Engineer: The target is a TonB family protein from Hymenobacter, possibly a single domain of it: MKHCSGCRYPVYKDGGVEGMLWAIGKNVRFPEHLQKDGKVFVQFTINEQGQVRNAVVKQGFRPDADSAAVRAVRLLGEFTPALDAQGRPIAVRQTVPVTFSLQ

The starting nanobody, numbered sequentially along its chain, is: QVQLVESGGGLVQAGGSLRLSCAASGRTFGDVVMGWFRQAPGKERESVAAISLSGSWTHYADSVKGRFTISRDNSKNTVYLQMNSLKPEDTAVYYCAALGRKQQQQGEYTIYWGQGTQVTVSS

This is the structural model for those sequences.
């Protein structure tokens, strides 16, 4: 989100960034037989109603981890939507990394 | 790099108590959220409890509400899980987890996992 007087970033309703990241971790399925660390970058849209849409892999790691990461993002609850400088709801795109670690 | 070290697991009778500790070391600890997951044999890993850096947001699984209490001491980079009124169903490996930034890069967060500590509750 760019710097803008009067603009508002989207905020996850259940705990903000902290709640969002925990919700992703709660729903992600840990892949079997992980042999190295990896990340999946999931891109998604938060629409004008605060709903998650169009979750896709922007940068993958391996197919099962990719699927688990996208599914976890699709299970997110609602955000307060982003607002432009005139206070109108706007759709915005987010990217989150989902990390898979051997430990 | 963040390292998480759990302690406090063990064997306890039903109705008993245990306190788990998770000490974090490395750069990004204290920025976001720490908490606990658990995994029982044959089950998927599930969230148990989480707490934000400020302590203003907490989360508990329904199955542990009223029995478990999460807290943190940011001066020690440590999170605690007080587990009271333990049941055999609480038997699992408990994993500390931390969510934070690895570096000062916008929009990038990393989850870190501990190695796990066994909690066994006998009937």
């Amino acid at each position: 989100m760019k710097h803008c007087s009067g603009c508002r970033y989207p905020v996850y309703k259940d705990g903000g960034v902290e709640g969002m990241l925990w919700a992703i971790g709660k729903n992600v399925r840990f892949p079997e037989h992980l042999q190295k660390d990896g990340k999946v970058f999931v891109q998604f849209t938060i629409n004008e109603q605060g709903q998650v849409r169009n979750a896709v892999v922007k940068q993958g790691f391996r197919p099962d981890a990719d699927s688990a990461a996208v599914r976890a993002v699709r299970l997110l609850g609602e955000f307060t939507p982003a607002l432009d400088a005139q206070g109108r709801p706007i759709a915005v795109r987010q990217t989150v990394p989902v990390t898979f670690s051997l430990q | 790099q963040v390292q998480l070290v759990e302690s406090g697991g063990g064997l306890v009778q039903a109705g008993g108590s245990l306190r788990l500790s998770c000490a974090a070391s490395g750069r990004t600890f204290g920025d976001v959220v720490m908490g606990w997951f658990r995994q029982a044999p044959g089950k998927e890993r599930e969230s148990v409890a989480a707490i934000s850096l400020s302590g203003s947001w907490t989360h508990y699984a329904d199955s542990v509400k009223g029995r478990f209490t999460i807290s943190r001491d940011n001066s020690k980079n440590t999170v605690y899980l007080q587990m009271n009124s333990l049941k055999p169903e609480d038997t699992a490996v408990y994993y500390c987890a931390a969510l934070g930034r690895k570096q000062q890069q916008q929009g990038e967060y990393t989850i870190y996992w501990g190695q796990g500590t066994q909690v066994t509750v006998s009937s």

Analyst: All structures and binding effects here are computed, and would take experiments to confirm.

Engineer: The first trial makes V32A in the binder's CDR1 and S52W in its CDR2. Both original residues rest against the target's Glu18. What happens?

Analyst: Predicted affinity falls, and the model finds no reliable binding pose. Alanine may give up contact while tryptophan crowds the target's helix, but their effects can't be separated. The starting design remains the baseline.

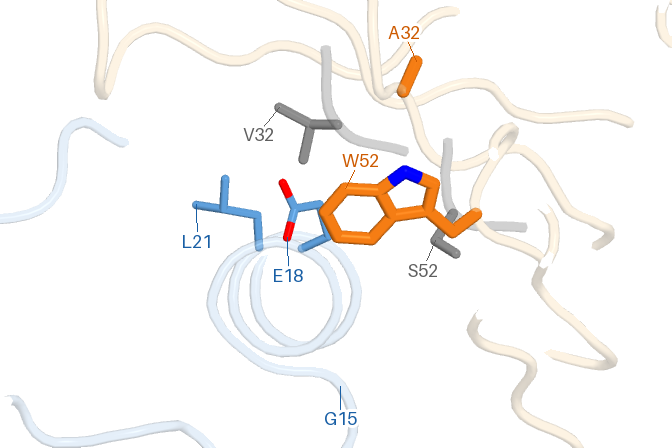
S52W and V32A near Gly15, Glu18 and Leu21, with old side chains gray, new ones orange and target residues blue. Dashes in these pictures mark polar contacts in a single prediction; some don't hold up in repeat predictions, and the text doesn't count them.

Engineer: What about W57M with G107N? In CDR2, Trp57 hydrogen-bonds to target Asp14 and lies against Gly15, Gly19 and Trp22. Gly107 in CDR3 grazes target Thr95 and Pro97.

Analyst: The pair is computed to be unfavorable, with an uncertain pose. Glycines leave room for a flat ring to lie close to the target's backbone, and methionine probably replaces neither that ring nor its hydrogen bond.

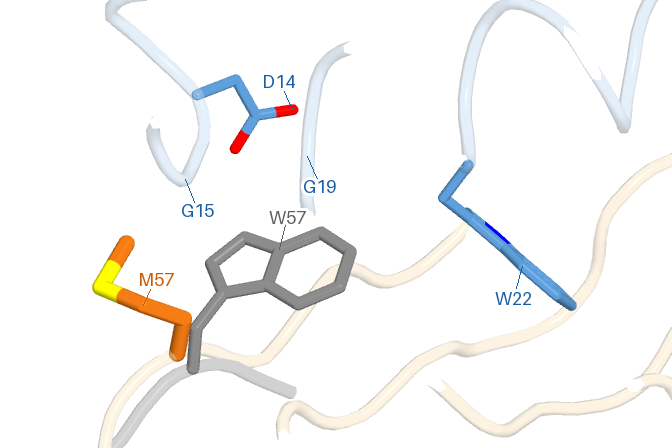
W57M with target Asp14, Gly15, Gly19 and Trp22.

Engineer: And G35R with S52L? Gly35 in CDR1 just brushes target Trp22, and Ser52 meets Glu18.

Analyst: A predicted loss, without a dependable pose. Both changes add bulk where there may be little room.

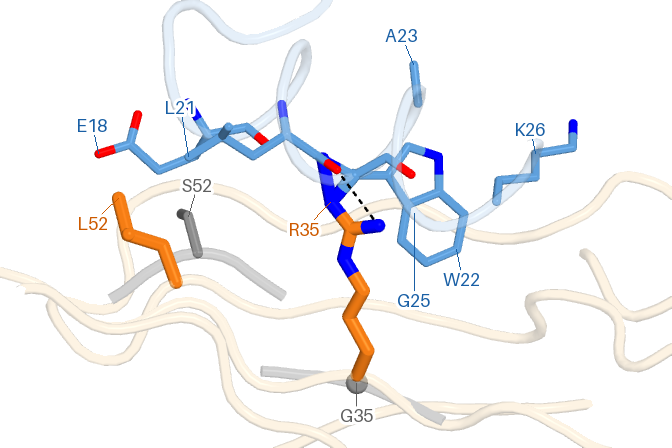
G35R and S52L around target Glu18, Leu21 and Trp22.

Engineer: Next come V32Y, G35Y and L99V. Val32 touches target Glu18, Gly35 skims Trp22, and CDR3's Leu99 sits against Leu21 and Trp22.

Analyst: Predicted affinity falls, and the binder's placement is unresolved. Tyrosine at 35 could obstruct the target's Trp22, while valine may reach less well than leucine.

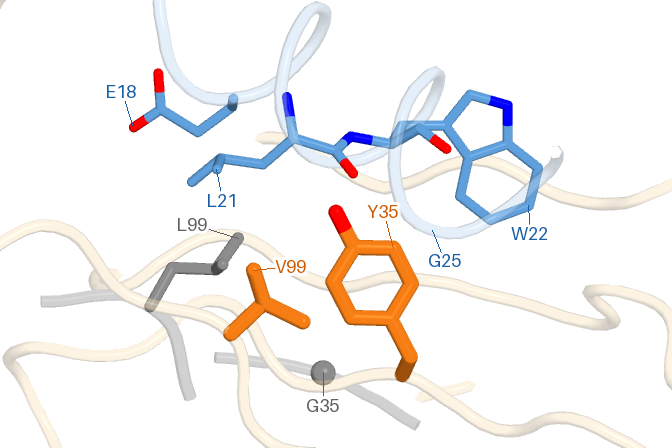
G35Y and L99V beside target Glu18, Leu21, Trp22 and Gly25.

Engineer: How do S52D, A97L and Y109P fare? Ser52 contacts target Glu18, while in CDR3 Ala97 meets Trp22 and Tyr109 covers Leu21.

Analyst: They are computed to be unfavorable, and no convincing pose emerges. Aspartate could repel the target's Glu18, leucine could crowd Trp22, and proline both removes a ring and constrains the loop.

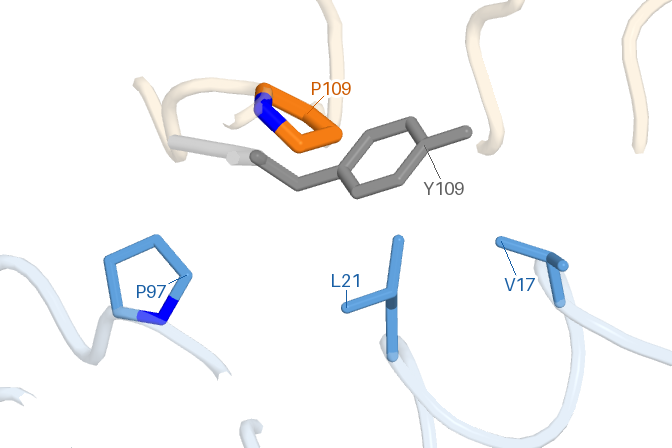
Y109P laid onto the baseline's pose, near target Val17, Leu21 and Pro97.

Engineer: Suppose the changes are G35N and A50S. Gly35 lightly touches target Trp22, and Ala50 in CDR2 presses against it.

Analyst: That gives a predicted loss and no settled pose. Polar groups beside the target's large ring may shed water without finding hydrogen-bond partners.

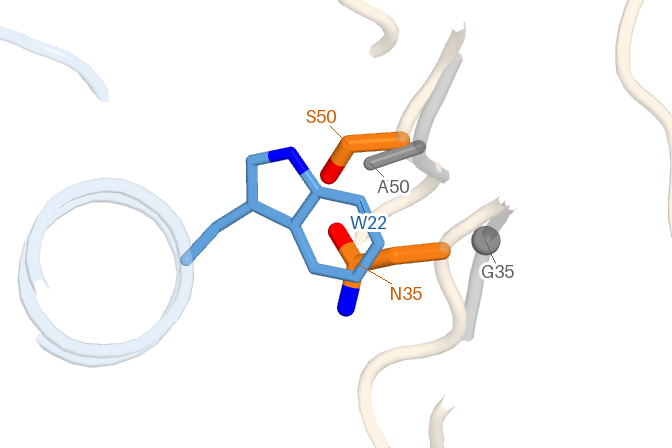
G35N and A50S laid onto the baseline's pose, beside target Trp22.

Engineer: Another trial combines G35Y, A50S and T110N. The first two sites border target Trp22, and CDR3's Thr110 grazes Lys39 and Thr99.

Analyst: Predicted affinity falls, with the pose in doubt. Every replacement of Gly35 so far accompanies a loss, suggesting that its lack of a side chain matters, though it never changes alone.

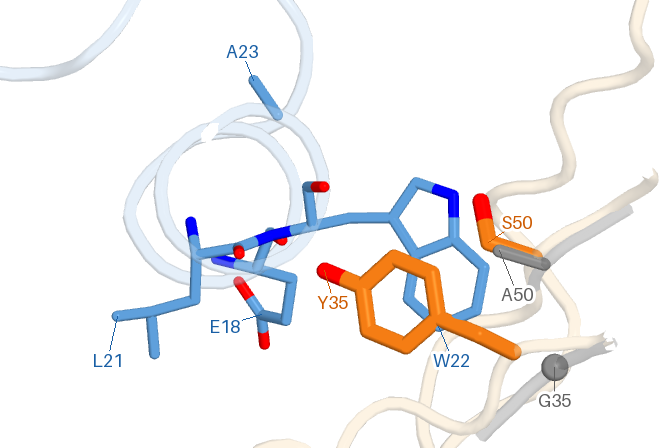
G35Y and A50S laid onto the baseline's pose, near target Glu18, Leu21 and Trp22.

Engineer: What of A50I and Y109F? Ala50 lies against target Trp22, and Tyr109 against Leu21.

Analyst: The combination is computed to be unfavorable and yields no trustworthy pose. Phenylalanine keeps the ring, so isoleucine's bulk is the likelier problem, but the missing hydroxyl can't be excluded.

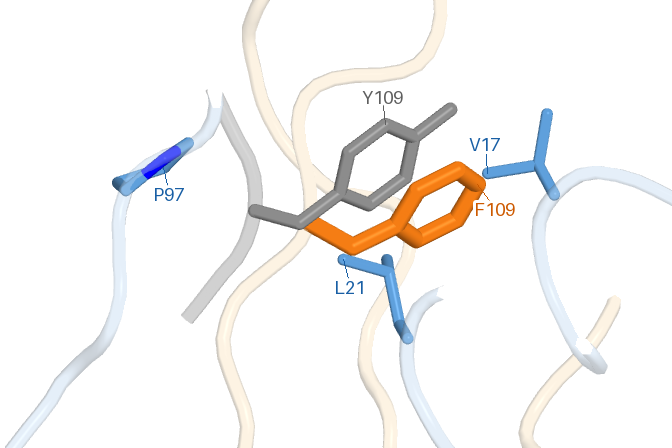
Y109F near target Val17, Leu21 and Pro97.

Engineer: And V32N, V33Y and Y109L? Both CDR1 valines touch target Glu18, Val33 also touches Trp22, and Tyr109 contacts Leu21.

Analyst: They bring a predicted loss, with no clear docking position. Polarity, bulk and ring shape all shift together, so the cause stays open. The baseline is still the starting design.

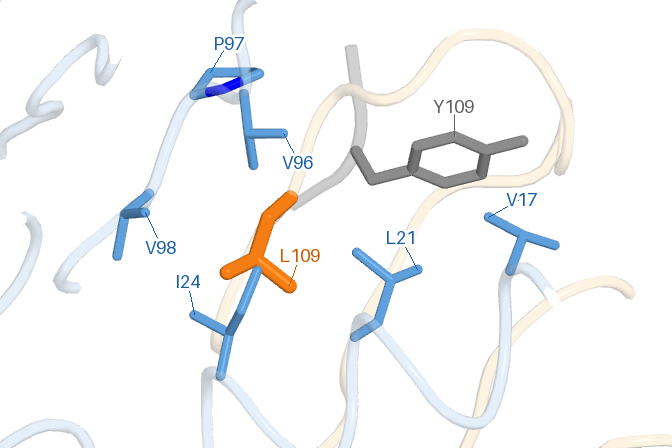
Y109L among target Val17, Leu21, Ile24 and Pro97.

Engineer: Take L99W with G107D. Leu99 rests on target Leu21 and Trp22, and Gly107 brushes Thr95 and Pro97.

Analyst: Predicted affinity rises, and both changes enter the baseline. Trp99 keeps leucine's contacts and reaches the target's Gly25, while Asp107 makes no lasting contact. Wider nonpolar coverage of the helix is a plausible reason, although aspartate could also influence the loop.

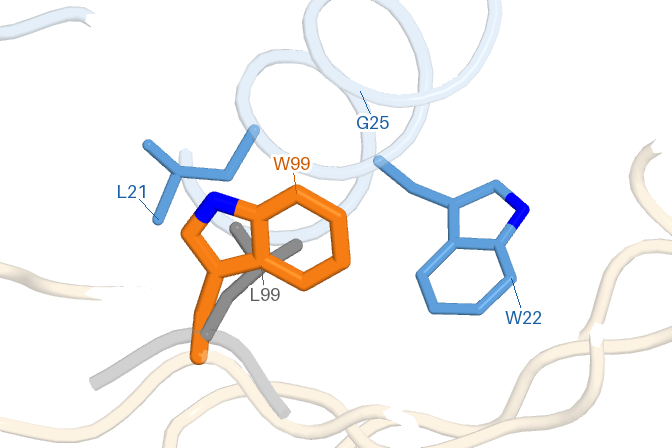
L99W with target Leu21, Trp22 and Gly25.

Engineer: Now consider G35I, S52W and E108D. Gly35 skims target Trp22, Ser52 touches Glu18, and CDR3's Glu108 forms a salt bridge with Lys39.

Analyst: A large predicted loss, so none is kept. There is no reliable pose to inspect, but aspartate preserves the charge, which makes crowding at 35 and 52 the more likely cause.

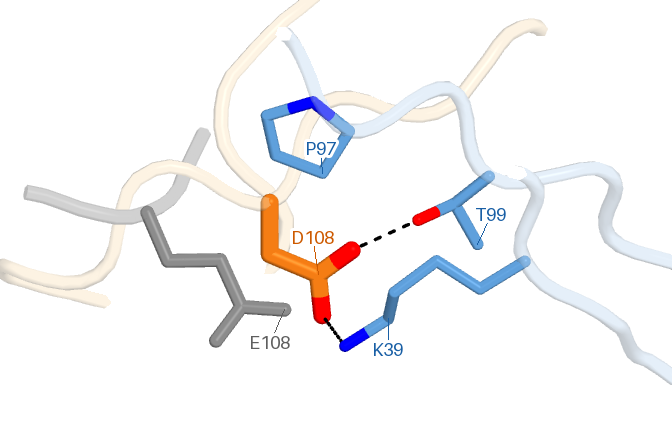
E108D near target Lys39, Pro97 and Thr99.

Engineer: What do W99I and I111M do? Trp99 spans target Leu21, Trp22 and Gly25, while Ile111 in CDR3 only grazes the target's Thr99 and Ser101.

Analyst: Predicted affinity rises sharply, and this becomes the baseline. Ile99 holds target Leu21 and Trp22. Met111 now lies against Trp22 and Gly25, and its backbone hydrogen-bonds to Gln103. The binder's Lys102 gains a hydrogen bond to target Ser101, while its Phe37 leaves Gly25. The smaller residue at 99 may make room for flexible methionine to reach the helix, so the credit belongs to the pair.

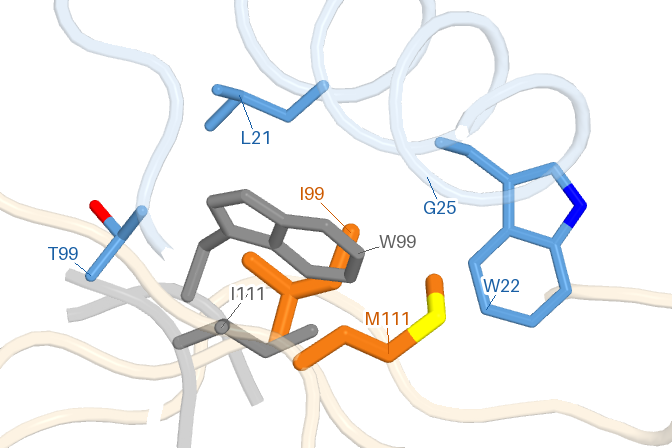
W99I and I111M with target Leu21, Trp22, Gly25 and Thr99.

Engineer: Then there are V32L, Q106S and E108D. Val32 now only brushes target Glu18 and Leu21, CDR3's Gln106 has no stable contact, and Glu108 pairs with Lys39.

Analyst: Predicted affinity is essentially unchanged, so the baseline stays. Leu32 touches just as lightly, Ser106 stays clear of the target, and Asp108 keeps the salt bridge. The binder's Lys102 loses its bond to target Ser101. Either acidic side chain seems able to serve Lys39.

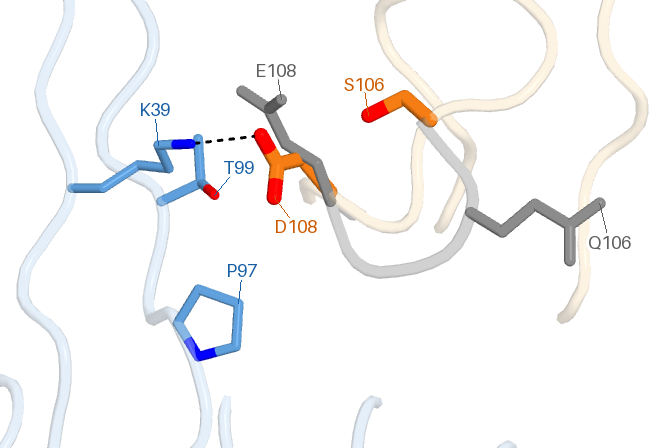
E108D and Q106S, shown with target Lys39, Pro97 and Thr99.

Engineer: How about W57S with Q105D? Trp57 hydrogen-bonds to target Asp14 and covers Gly15, Gly19 and Trp22. Gln105 in CDR3 has no steady partner.

Analyst: This is computed to be strongly unfavorable, and the pose becomes uncertain. Serine is far too small to cover that patch, so losing the ring is the probable cause.

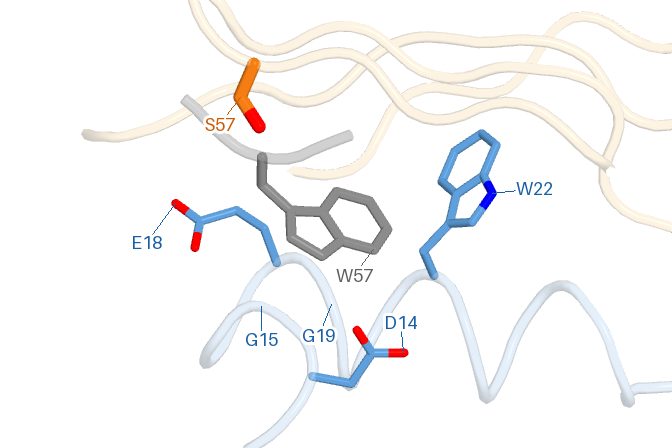
W57S with target Asp14, Gly15, Glu18, Gly19 and Trp22.

Engineer: And W57I with Y112H? Trp57 has those same partners, and CDR3's Tyr112 lightly touches target Gln103.

Analyst: Predicted affinity falls steeply, with no credible pose, and the baseline holds. Methionine, serine and isoleucine at 57 all accompany losses, albeit alongside other changes. Greasiness alone seems insufficient, since tryptophan also offers a flat face and a hydrogen-bond donor.

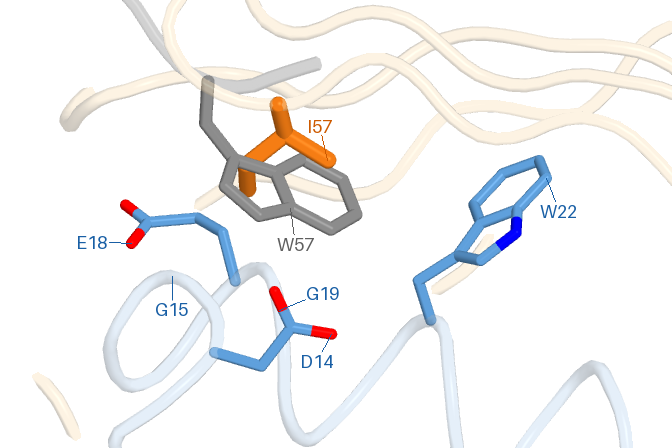
W57I near target Asp14, Gly15, Glu18, Gly19 and Trp22.

Engineer: What follows from G30L, V32L and E108D? Gly30 in CDR1 has no regular target contact, Val32 grazes Glu18 and Leu21, and Glu108 bridges to Lys39.

Analyst: A predicted gain, and all three join the baseline. Leu32 settles against target Glu18, and Asp108 keeps Lys39 while adding contact with Pro97. Two hydrogen bonds disappear, from binder Lys102 to target Ser101 and the backbone bond between binder Tyr109 and target Thr99. V32L and E108D made no net difference alongside Q106S, so context matters. Leu30 may reshape CDR1, but it has no steady target contact, and the contacts don't fully explain the gain.

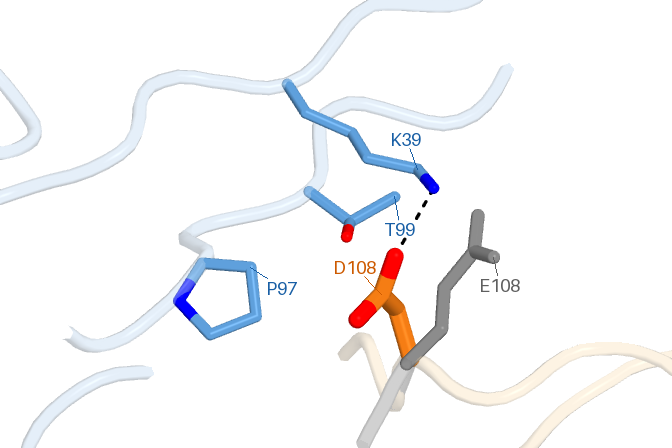
E108D with target Lys39, Pro97 and Thr99.

Engineer: What about L32Y, D108N and Y112K? Leu32 rests on target Glu18, Asp108 engages Lys39 and Pro97, and Tyr112 now lies against Gln103.

Analyst: They are computed to be unfavorable and are not kept. Tyr32 still meets target Glu18, but Asn108 makes only a hydrogen bond to Lys39, and Lys112 lets go of Gln103. At target Glu18, binder Leu53 gains a backbone hydrogen bond and Trp57 loses contact. The missing salt bridge and aromatic contact probably both contribute.

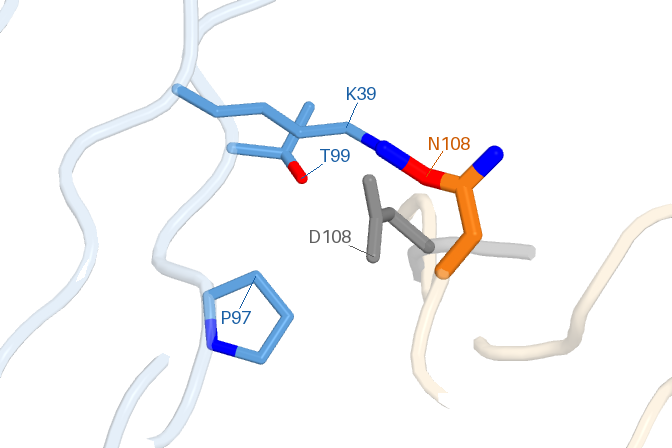
D108N near target Lys39, Pro97 and Thr99.

Engineer: Which design comes out best overall?

Analyst: The one carrying G30L, V32L, L99I, G107D, E108D and I111M, with a large predicted gain over the start and a confidently modelled interface. Its sequence is: QVQLVESGGGLVQAGGSLRLSCAASGRTFLDLVMGWFRQAPGKERESVAAISLSGSWTHYADSVKGRFTISRDNSKNTVYLQMNSLKPEDTAVYYCAAIGRKQQQQDDYTMYWGQGTQVTVSS

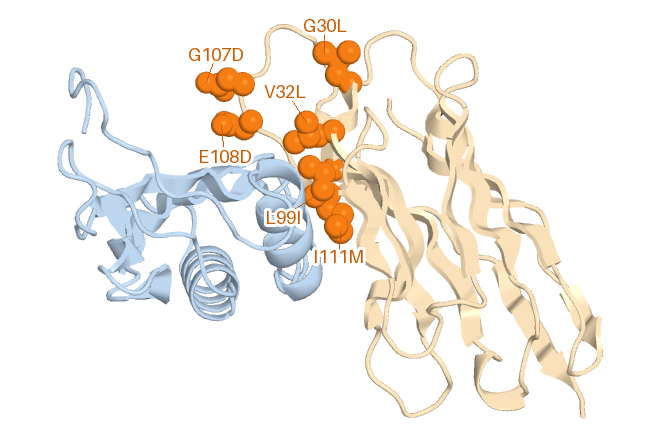
The final complex, with the target pale blue, the binder pale orange and side chains that differ from the start as orange spheres.

Engineer: So what does this target want from a binder?

Analyst: The predictions favor a close, mostly nonpolar pocket around the target's helical Trp22. The binder builds it from Val33, framework Phe37, Ala50, Trp57, Ala97, Ile99 and Met111, with framework Ser47 supplying a hydrogen bond. Isoleucine at 99 paired with methionine at 111 is the best combination tried, and tryptophan at 57 suits the glycine-rich patch beside target Asp14.

Around that core, they favor Leu32 and a small Ser52 against target Glu18, Tyr109 over Leu21, and a negative charge at 108 for Lys39. The binder's Thr110 hydrogen-bonds to the backbone of target Thr99, while Met111, Tyr112 and Trp113 hold Gln103.

They disfavor adding a side chain at 35, enlarging 50 or 52, replacing Trp57 or Tyr109, and neutralizing 108. Since every trial bundles changes, these preferences are inferences, best supported where the same position recurs.